The starting design is a 68-residue minibinder that lays its second helix, and the loop just before it, against a DUF3800 domain-containing protein from a Candidatus Woesearchaeota archaeon.

Target sequence: MAGKAYLGIDESNHGRFPEIYVGVYSQFPQDIKESTEILPKRRNNGNVFSELGGRQFKHLLIPEDYKIIYGPHNIRLIAYSELIAGFSGENVGDLERVILERVIIDGPLREEDLRKLRQFVSSTPHINSDAQNDTKFEIVNLADRVANLLHRYYTSSKSDSSLYVPYLITPDLRKYDKLLVK

Starting binder: SEAEEIKEIIKELKAALRLLAAERKALEESPEKNAEFKAKMVEQREMAFEVLVRYLKRIVKRLEREAQ

Co-folded model of the target and the binder:
Amino acid sequence: MAGKAYLGIDESNHGRFPEIYVGVYSQFPQDIKESTEILPKRRNNGNVFSELGGRQFKHLLIPEDYKIIYGPHNIRLIAYSELIAGFSGENVGDLERVILERVIIDGPLREEDLRKLRQFVSSTPHINSDAQNDTKFEIVNLADRVANLLHRYYTSSKSDSSLYVPYLITPDLRKYDKLLVK
Amino acid sequence: SEAEEIKEIIKELKAALRLLAAERKALEESPEKNAEFKAKMVEQREMAFEVLVRYLKRIVKRLEREAQ
């Protein structure tokens, strides 16, 4: 029986610095259980890995150039598609085949955007995209906190930003050419 | 012509791509603390310019077909 994995996605929007999209990958079922209380947003000045425990992450930086070329709706699709495609059984420490079962995203997607997203992903996880999912689901709350921590690291002159580059996704934009009209 | 004007823009973008590629390679070889991150940022800008070149080439091809 294949194992189950989960992905939580959120982003950090801090002024004119590139948007940071973060995906947190987990096998813990409690991470996708809706909280009965509003989950707090906390800042952490420590190492990003200290926030994750037995979870892994990947992230994208979305520069203004990408937003100009694709527009805000398509940029979200690119970021989500890349994070979903970035899932691997190795990301959750399992040599057996692991299926990405559920993706929880902070912020609603229009029905047409969800259909477009499905065209770019090869897997068919259940996708929950809704407002304030970062206060409802631990996996998304953690993605939000990681995004804010990464923003702090990337904008600090004292930080070694190369520490987190191995977890940075640089998308192959040729995959998304069909989002551009003639 | 509009097609020829776009072709000149394509040439400028390709020249910029060569400069960005040189900058990226220099950063990839640099021992500086944040050089790898900076190289990735240049790589992303290269990708944006490459998208624009591909898009403009399609427009030129359409305009040239329409002129025949």
């Amino acid at each position: 029986m294949a194992g189950k994995a989960y992905l939580g996605i959120d982003e950090s929007n801090h002024g004119r610095f590139p948007e940071i999209y973060v995906g947190v990958y987990s096998q813990f079922p409690q991470d996708i259980k809706e909280s009965t209380e509003i989950l707090p947003k906390r800042r952490n000045n420590g190492n990003v890995f200290s926030e994750l425990g037995g979870r892994q992450f990947k992230h994208l930086l979305i520069p203004e150039d990408y937003k100009i070329i694709y527009g805000p709706h398509n940029i979200r699709l690119i970021a989500y598609s890349e994070l979903i495609a970035g899932f691997s059984g190795e990301n959750v420490g399992d040599l057996e085949r692991v299926i990405l079962e559920r993706v929880i995203i902070d912020g609603p997607l229009r029905e047409e955007d969800l259909r477009k997203l499905r065209q770019f992903v090869s897997s068919t996880p259940h996708i929950n995209s809704d407002a304030q999912n970062d206060t409802k689901f631990e996996i998304v709350n953690l993605a939000d906190r990681v995004a804010n921590l990464l923003h702090r690291y990337y904008t600090s002159s004292k930080s070694d930003s190369s520490l987190y580059v191995p977890y940075l996704i640089t998308p192959d934009l040729r995959k998304y050419d069909k989002l551009l009209v003639k | 012509s509009e097609a020829e004007e776009i072709k000149e823009i394509i040439k400028e973008l390709k020249a910029a791509l060569r400069l960005l590629a040189a900058e990226r390679k220099a950063l990839e070889e640099s021992p500086e603390k944040n050089a790898e991150f900076k190289a990735k940022m240049v790589e992303q800008r290269e990708m944006a310019f490459e998208v624009l070149v591909r898009y403009l080439k399609r427009i030129v091809k359409r305009l040239e077909r329409e002129a025949q």

In the binder's loop, Asn34 hydrogen-bonds to target Ser161. Along the helix, Phe37 nestles among target Leu61, Tyr154, Ser161 and Val165, Gln44 hydrogen-bonds to the backbone of target Leu61, and Arg45 and Arg54 form salt bridges with target Asp65 and Asp177, respectively.

All structures and outcomes here are computed predictions, not measurements. Each design mutates the baseline, meaning the best binder so far, and is compared with it.

## Design 1: E43Q/Y55D

Binder Glu43 rests on target Thr170, and Tyr55 on target Lys182. Which verdict describes the binding consequence of E43Q/Y55D?

Prediction: Decline. Gln43 makes no lasting contact, and Asp55 only grazes target Leu180. Lost packing is the likely cause, and the starting design remains the baseline.

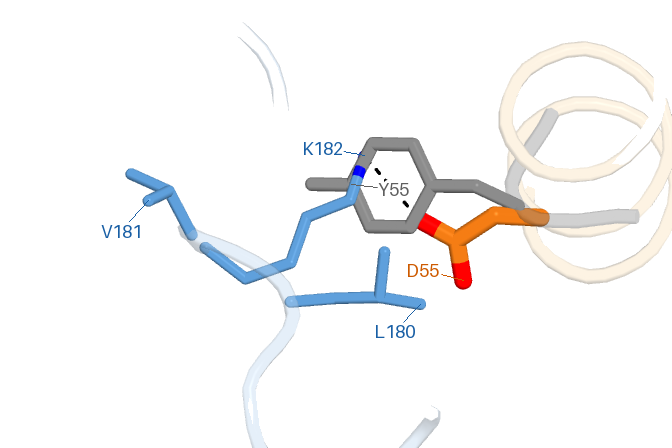
Y55D beside target Leu180, Val181 and Lys182, with the old side chain gray, the new one orange and target residues blue. Only one of the repeated predictions is pictured each time, with dashes for its possible hydrogen bonds; the text goes by what most predictions agree on, which may be fewer bonds.

## Design 2: V51A

Binder Val51 leans on target Leu173. What is the net effect of V51A?

Prediction: A net gain in binding. Ala51 keeps that contact, while Tyr55 gains packing on target Leu180 and Ile59 on target Lys182, though Leu52 leaves target Ile69. A smaller side chain may let the helix settle more comfortably. V51A joins the baseline.

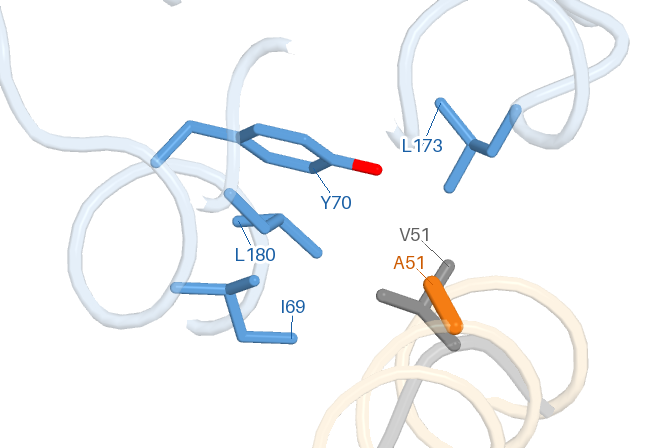
V51A among target Ile69, Tyr70, Leu173 and Leu180.

## Design 3: Q44Y

Binder Gln44 touches target Tyr66 and hydrogen-bonds to the backbone of target Leu61. Does Q44Y compromise binding?

Prediction: No, binding is about the same. Tyr44 spreads across target Leu61, Pro63, Tyr66, Leu168 and Thr170 and hydrogen-bonds to the backbone of target Ile169. The contacts do not explain why this wider reach brings no gain. The baseline stays.

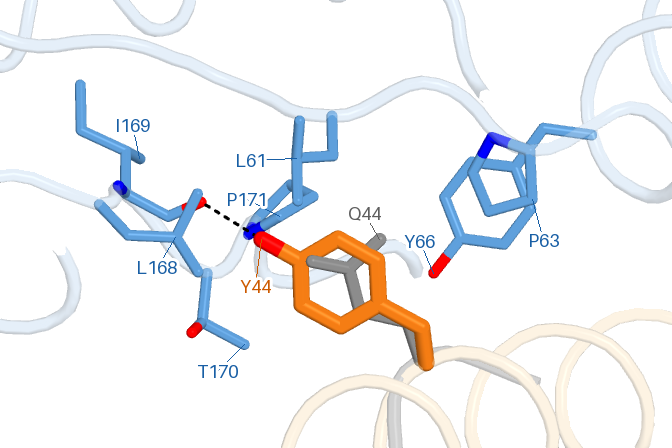
Q44Y surrounded by target Leu61, Pro63, Tyr66 and Leu168 through Pro171.

## Design 4: K33A/E36D/F37Y/R54K

Binder Lys33 hydrogen-bonds to the backbone of target Lys158, Glu36 touches target Val165, Phe37 sits against target Leu61 and Tyr154, and Arg54 pairs with target Asp177. What does K33A/E36D/F37Y/R54K do to the strength of the complex?

Prediction: Weakens it greatly. The binder cannot be placed reliably, so no contacts reveal which mutation is responsible. None is kept.

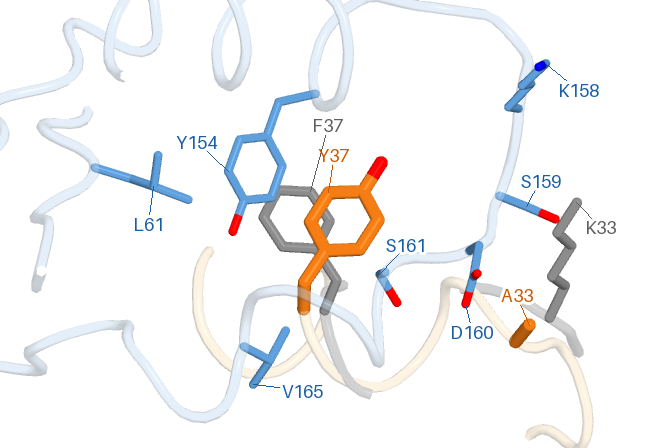
F37Y and K33A with target Leu61, Tyr154, Lys158 and Ser161.

## Design 5: K40R/L52Q

Binder Lys40 lies across target Val165 and Leu168, while Leu52 has no persistent partner. Is K40R/L52Q expected to increase affinity?

Prediction: No; a large decrease is expected. The binder's position becomes uncertain. Arginine's broader tip or glutamine's polarity might suit these nonpolar surroundings poorly, but that is conjecture. The baseline holds.

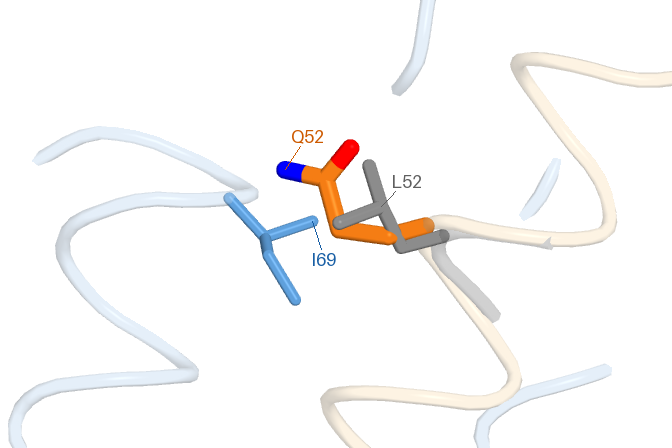
L52Q near target Ile69, with the variant laid onto the earlier design's pose.

## Design 6: Q44Y/A48G

Binder Gln44 and Ala48, a helical turn apart, both touch target Tyr66. What is the binding consequence of Q44Y/A48G?

Prediction: Improvement. Tyr44 again reaches widely, now also to target Pro171, while Gly48 merely brushes the target. Binder Met41 and Arg45 gain packing on target Pro63. Since Q44Y alone changes little, glycine makes the difference in this pairing, perhaps by giving the helix room to seat the tyrosine. Both mutations carry forward.

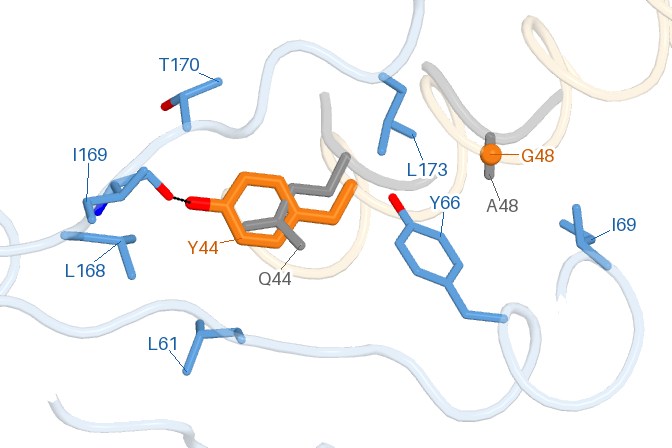
Q44Y/A48G beside target Leu61, Tyr66, Ile69, Ile169 and Leu173.

## Design 7: K38Q/M47L/Y55K/R58L

Binder Met47 covers target Thr170, Pro171 and Leu173, and Tyr55 meets target Leu180 and Val181. Arg58 skims target Asp177 and Leu180, while Lys38 has no regular contact. What is the net effect of K38Q/M47L/Y55K/R58L?

Prediction: A net gain in binding. Leu47 retains target Pro171 and Leu173, Lys55 hydrogen-bonds to the backbone of target Ile69, and Leu58 rests on target Val181. Gln38 stays free. The new bond and nonpolar packing plausibly help, though no single mutation can take the credit. All four enter the baseline.

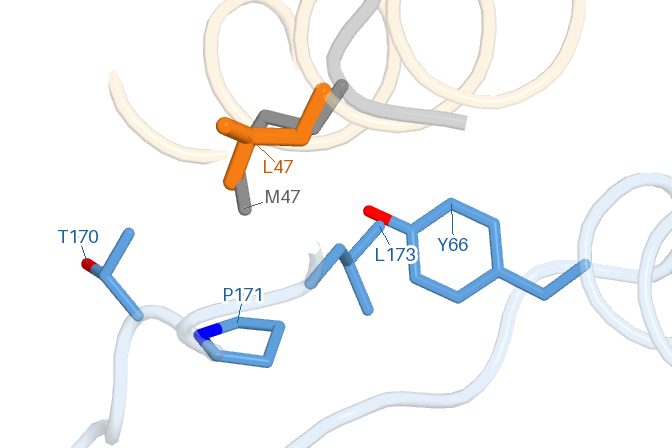
M47L with target Tyr66, Thr170, Pro171 and Leu173.

## Design 8: A51F

Binder Ala51 now sits against target Tyr70. Does A51F compromise binding?

Prediction: Yes, severely. Phe51 touches target Ile69, Tyr70, Asp177 and Leu180, but Tyr44 loses its hydrogen bond to the backbone of target Leu61. The ring probably wedges the helix out of position, so added contact here costs fit elsewhere. Alanine stays.

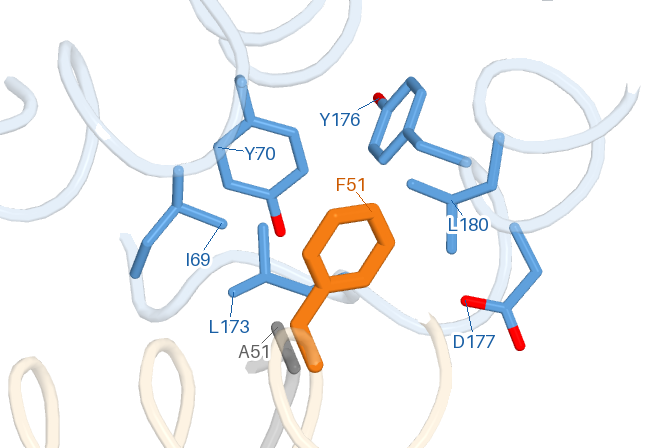
A51F among target Ile69, Tyr70, Asp177 and Leu180.

## Design 9: Y44M/R45K/L47Q/A51V

Binder Tyr44 bridges the backbones of target Leu61 and Ile169, Leu47 lies on target Pro171 and Leu173, and Ala51 meets target Tyr70. Arg45 is now unengaged. What does Y44M/R45K/L47Q/A51V do to the strength of the complex?

Prediction: Weakens it. Met44 gives up the bridge and much of the packing. Gln47 hydrogen-bonds to the target backbone and Val51 touches more surface, but these apparently fail to compensate, and valine may crowd its site. The baseline is unchanged.

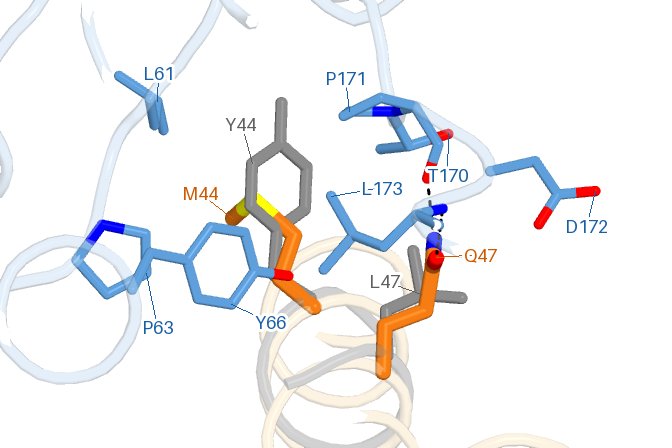
Y44M and L47Q with target Leu61, Tyr66, Pro171 and Leu173.

## Design 10: K33E/E36Y/Y44G/K55R

Binder Lys33 touches target Asp160, Glu36 meets target Val165, Tyr44 spans target Leu61 and Ile169, and Lys55 bonds to the backbone of target Ile69. Is K33E/E36Y/Y44G/K55R expected to increase affinity?

Prediction: No; a steep decrease is expected. Tyr36 keeps its neighbor, but Gly44 retains only a backbone hydrogen bond to target Tyr66, Glu33 brings negative charge near target Asp160, and Arg55 loses lysine's bond. An emptied site and charge repulsion may both contribute. The design is set aside.

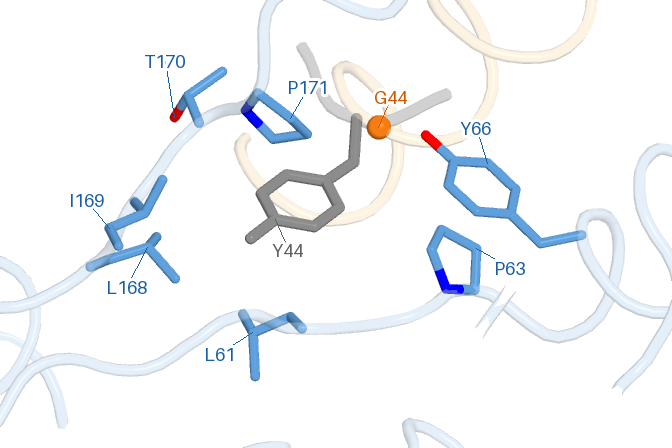
Y44G amid target Leu61, Pro63, Tyr66 and Leu168 through Pro171.

## Design 11: K33L/N34Y/F37L/L47W

Binder Lys33 and Asn34 meet target Asp160 and Ser161, respectively. Phe37 presses on target Leu61 and Tyr154, and Leu47 on target Pro171 and Leu173. Which word sums up the binding consequence of K33L/N34Y/F37L/L47W?

Prediction: Decline, and a large one. No dependable arrangement emerges. Losing the Phe37 ring or the Asn34 hydrogen bonds could matter, as could tryptophan's bulk. The baseline stands.

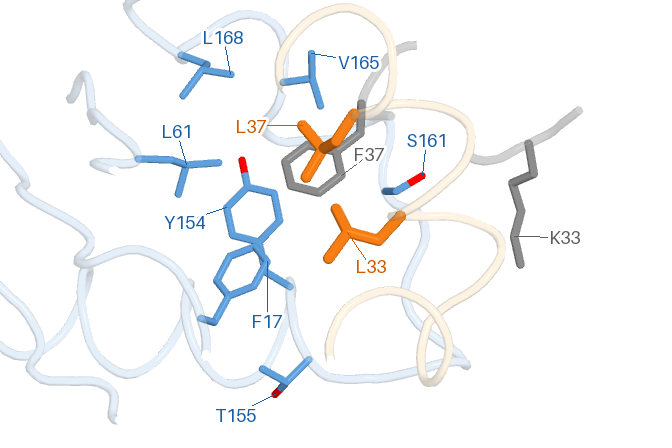
F37L and K33L with target Phe17, Leu61, Tyr154 and Val165.

## Design 12: P31G/F49R

Binder Pro31 has no stable target contact, and Phe49 only brushes target Asp65. What is the net effect of P31G/F49R?

Prediction: A net loss in binding. Neither new residue engages the target, yet Leu47 leaves target Pro171 and Leu19 meets target Asp65 and Ile68. A looser loop or altered packing within the binder may shift its seating. Neither mutation is kept.

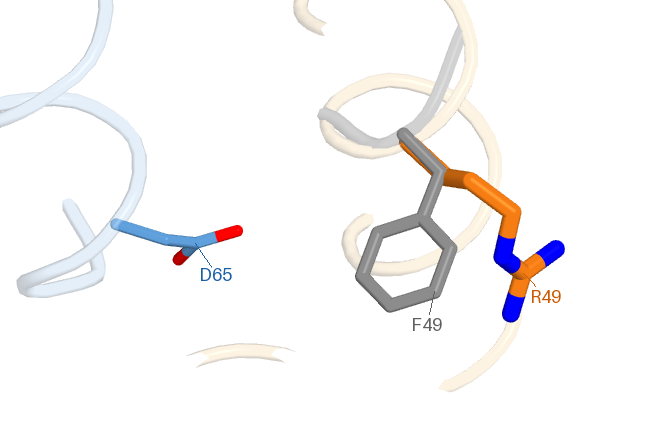
F49R near target Asp65.

## Design 13: N34S/F37M/L52F/R54H

Binder Asn34 hydrogen-bonds to target Ser161, Phe37 lies against target Tyr154 and its neighbors, Leu52 touches target Ile69, and Arg54 pairs with target Asp177. Does N34S/F37M/L52F/R54H compromise binding?

Prediction: Yes, heavily. The modelled placement is too uncertain to interpret, though disturbing anchors at both ends of the interface is a plausible cause. The baseline remains.

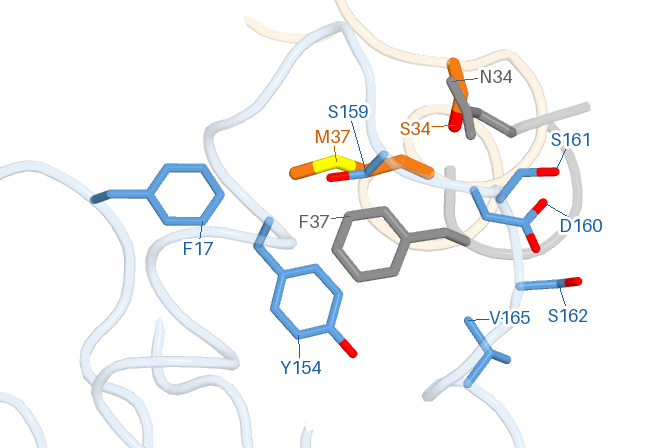
F37M and N34S with target Tyr154, Ser161, Ser162 and Val165.

## Design 14: A16G

Binder Ala16, in the first helix, makes no sustained contact with the target. What does A16G do to the strength of the complex?

Prediction: Nothing notable. Gly16 is equally uninvolved, which probably explains the tolerance. The mutation is not adopted.

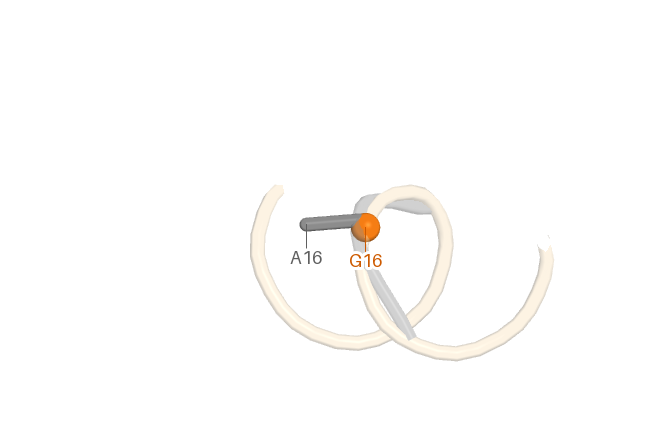
A16G, with no target residue close enough to draw.

## Design 15: I9Q/K33P

Binder Ile9 lies off the interface in the first helix, while Lys33 touches target Asp160. Is I9Q/K33P expected to increase affinity?

Prediction: No; little change is expected. Gln9 stays unengaged, Pro33 hydrogen-bonds through its backbone to target Ser162, and Ala51 loses touch with target Tyr70. Lysine seems dispensable here, but the baseline is retained.

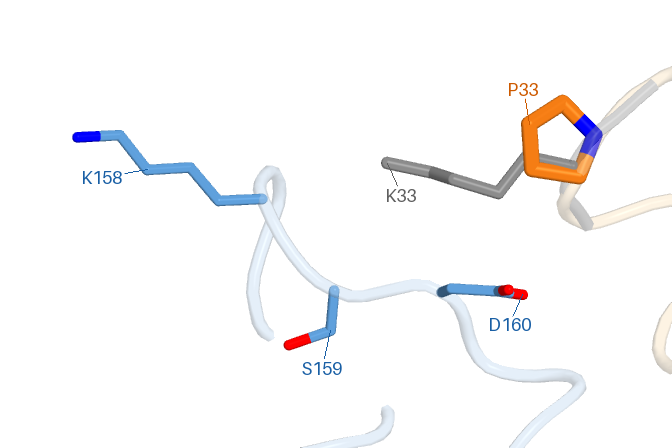
K33P beside target Lys158, Ser159 and Asp160.

## What this target wants

The best binder overall is design 7, carrying K38Q/Q44Y/M47L/A48G/V51A/Y55K/R58L, and it is predicted to bind far better than the start.

Final binder: SEAEEIKEIIKELKAALRLLAAERKALEESPEKNAEFQAKMVEYRELGFEALVRKLKLIVKRLEREAQ

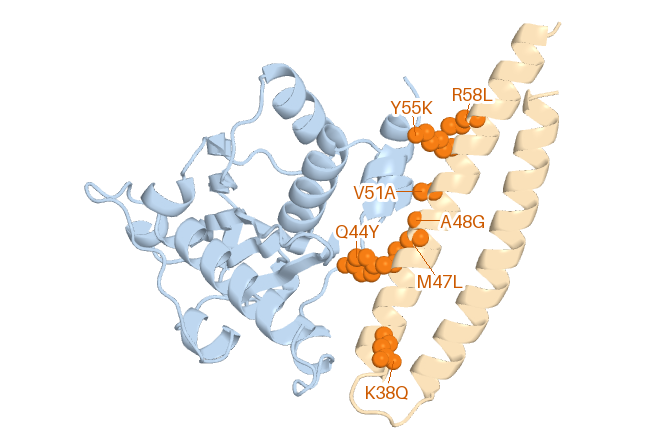
The whole final complex, with the target pale blue, the binder pale orange and side chains that differ from the start as orange spheres.

The predictions favor a helix that combines a large central anchor with small neighbors: Tyr44 bridging the backbones of target Leu61 and Ile169, accompanied by Gly48 and Ala51. The clearest evidence is at binder position 51, where alanine beats both valine and phenylalanine.

With less certainty, because these positions change in groups, the predictions favor nonpolar leucines at 47 and 58 and a lysine at 55 that reaches the target backbone. They also favor keeping Asn34 for hydrogen bonds to target Ser161, aromatic Phe37 against target Tyr154, and Arg54 opposite target Asp177, along with Lys40 and Leu52.

They argue against bulk at binder position 51 and, more tentatively, against stripping the ring from 44, placing an acid beside target Asp160, or assuming that Pro31 and Phe49 are free to change because they hardly meet the target.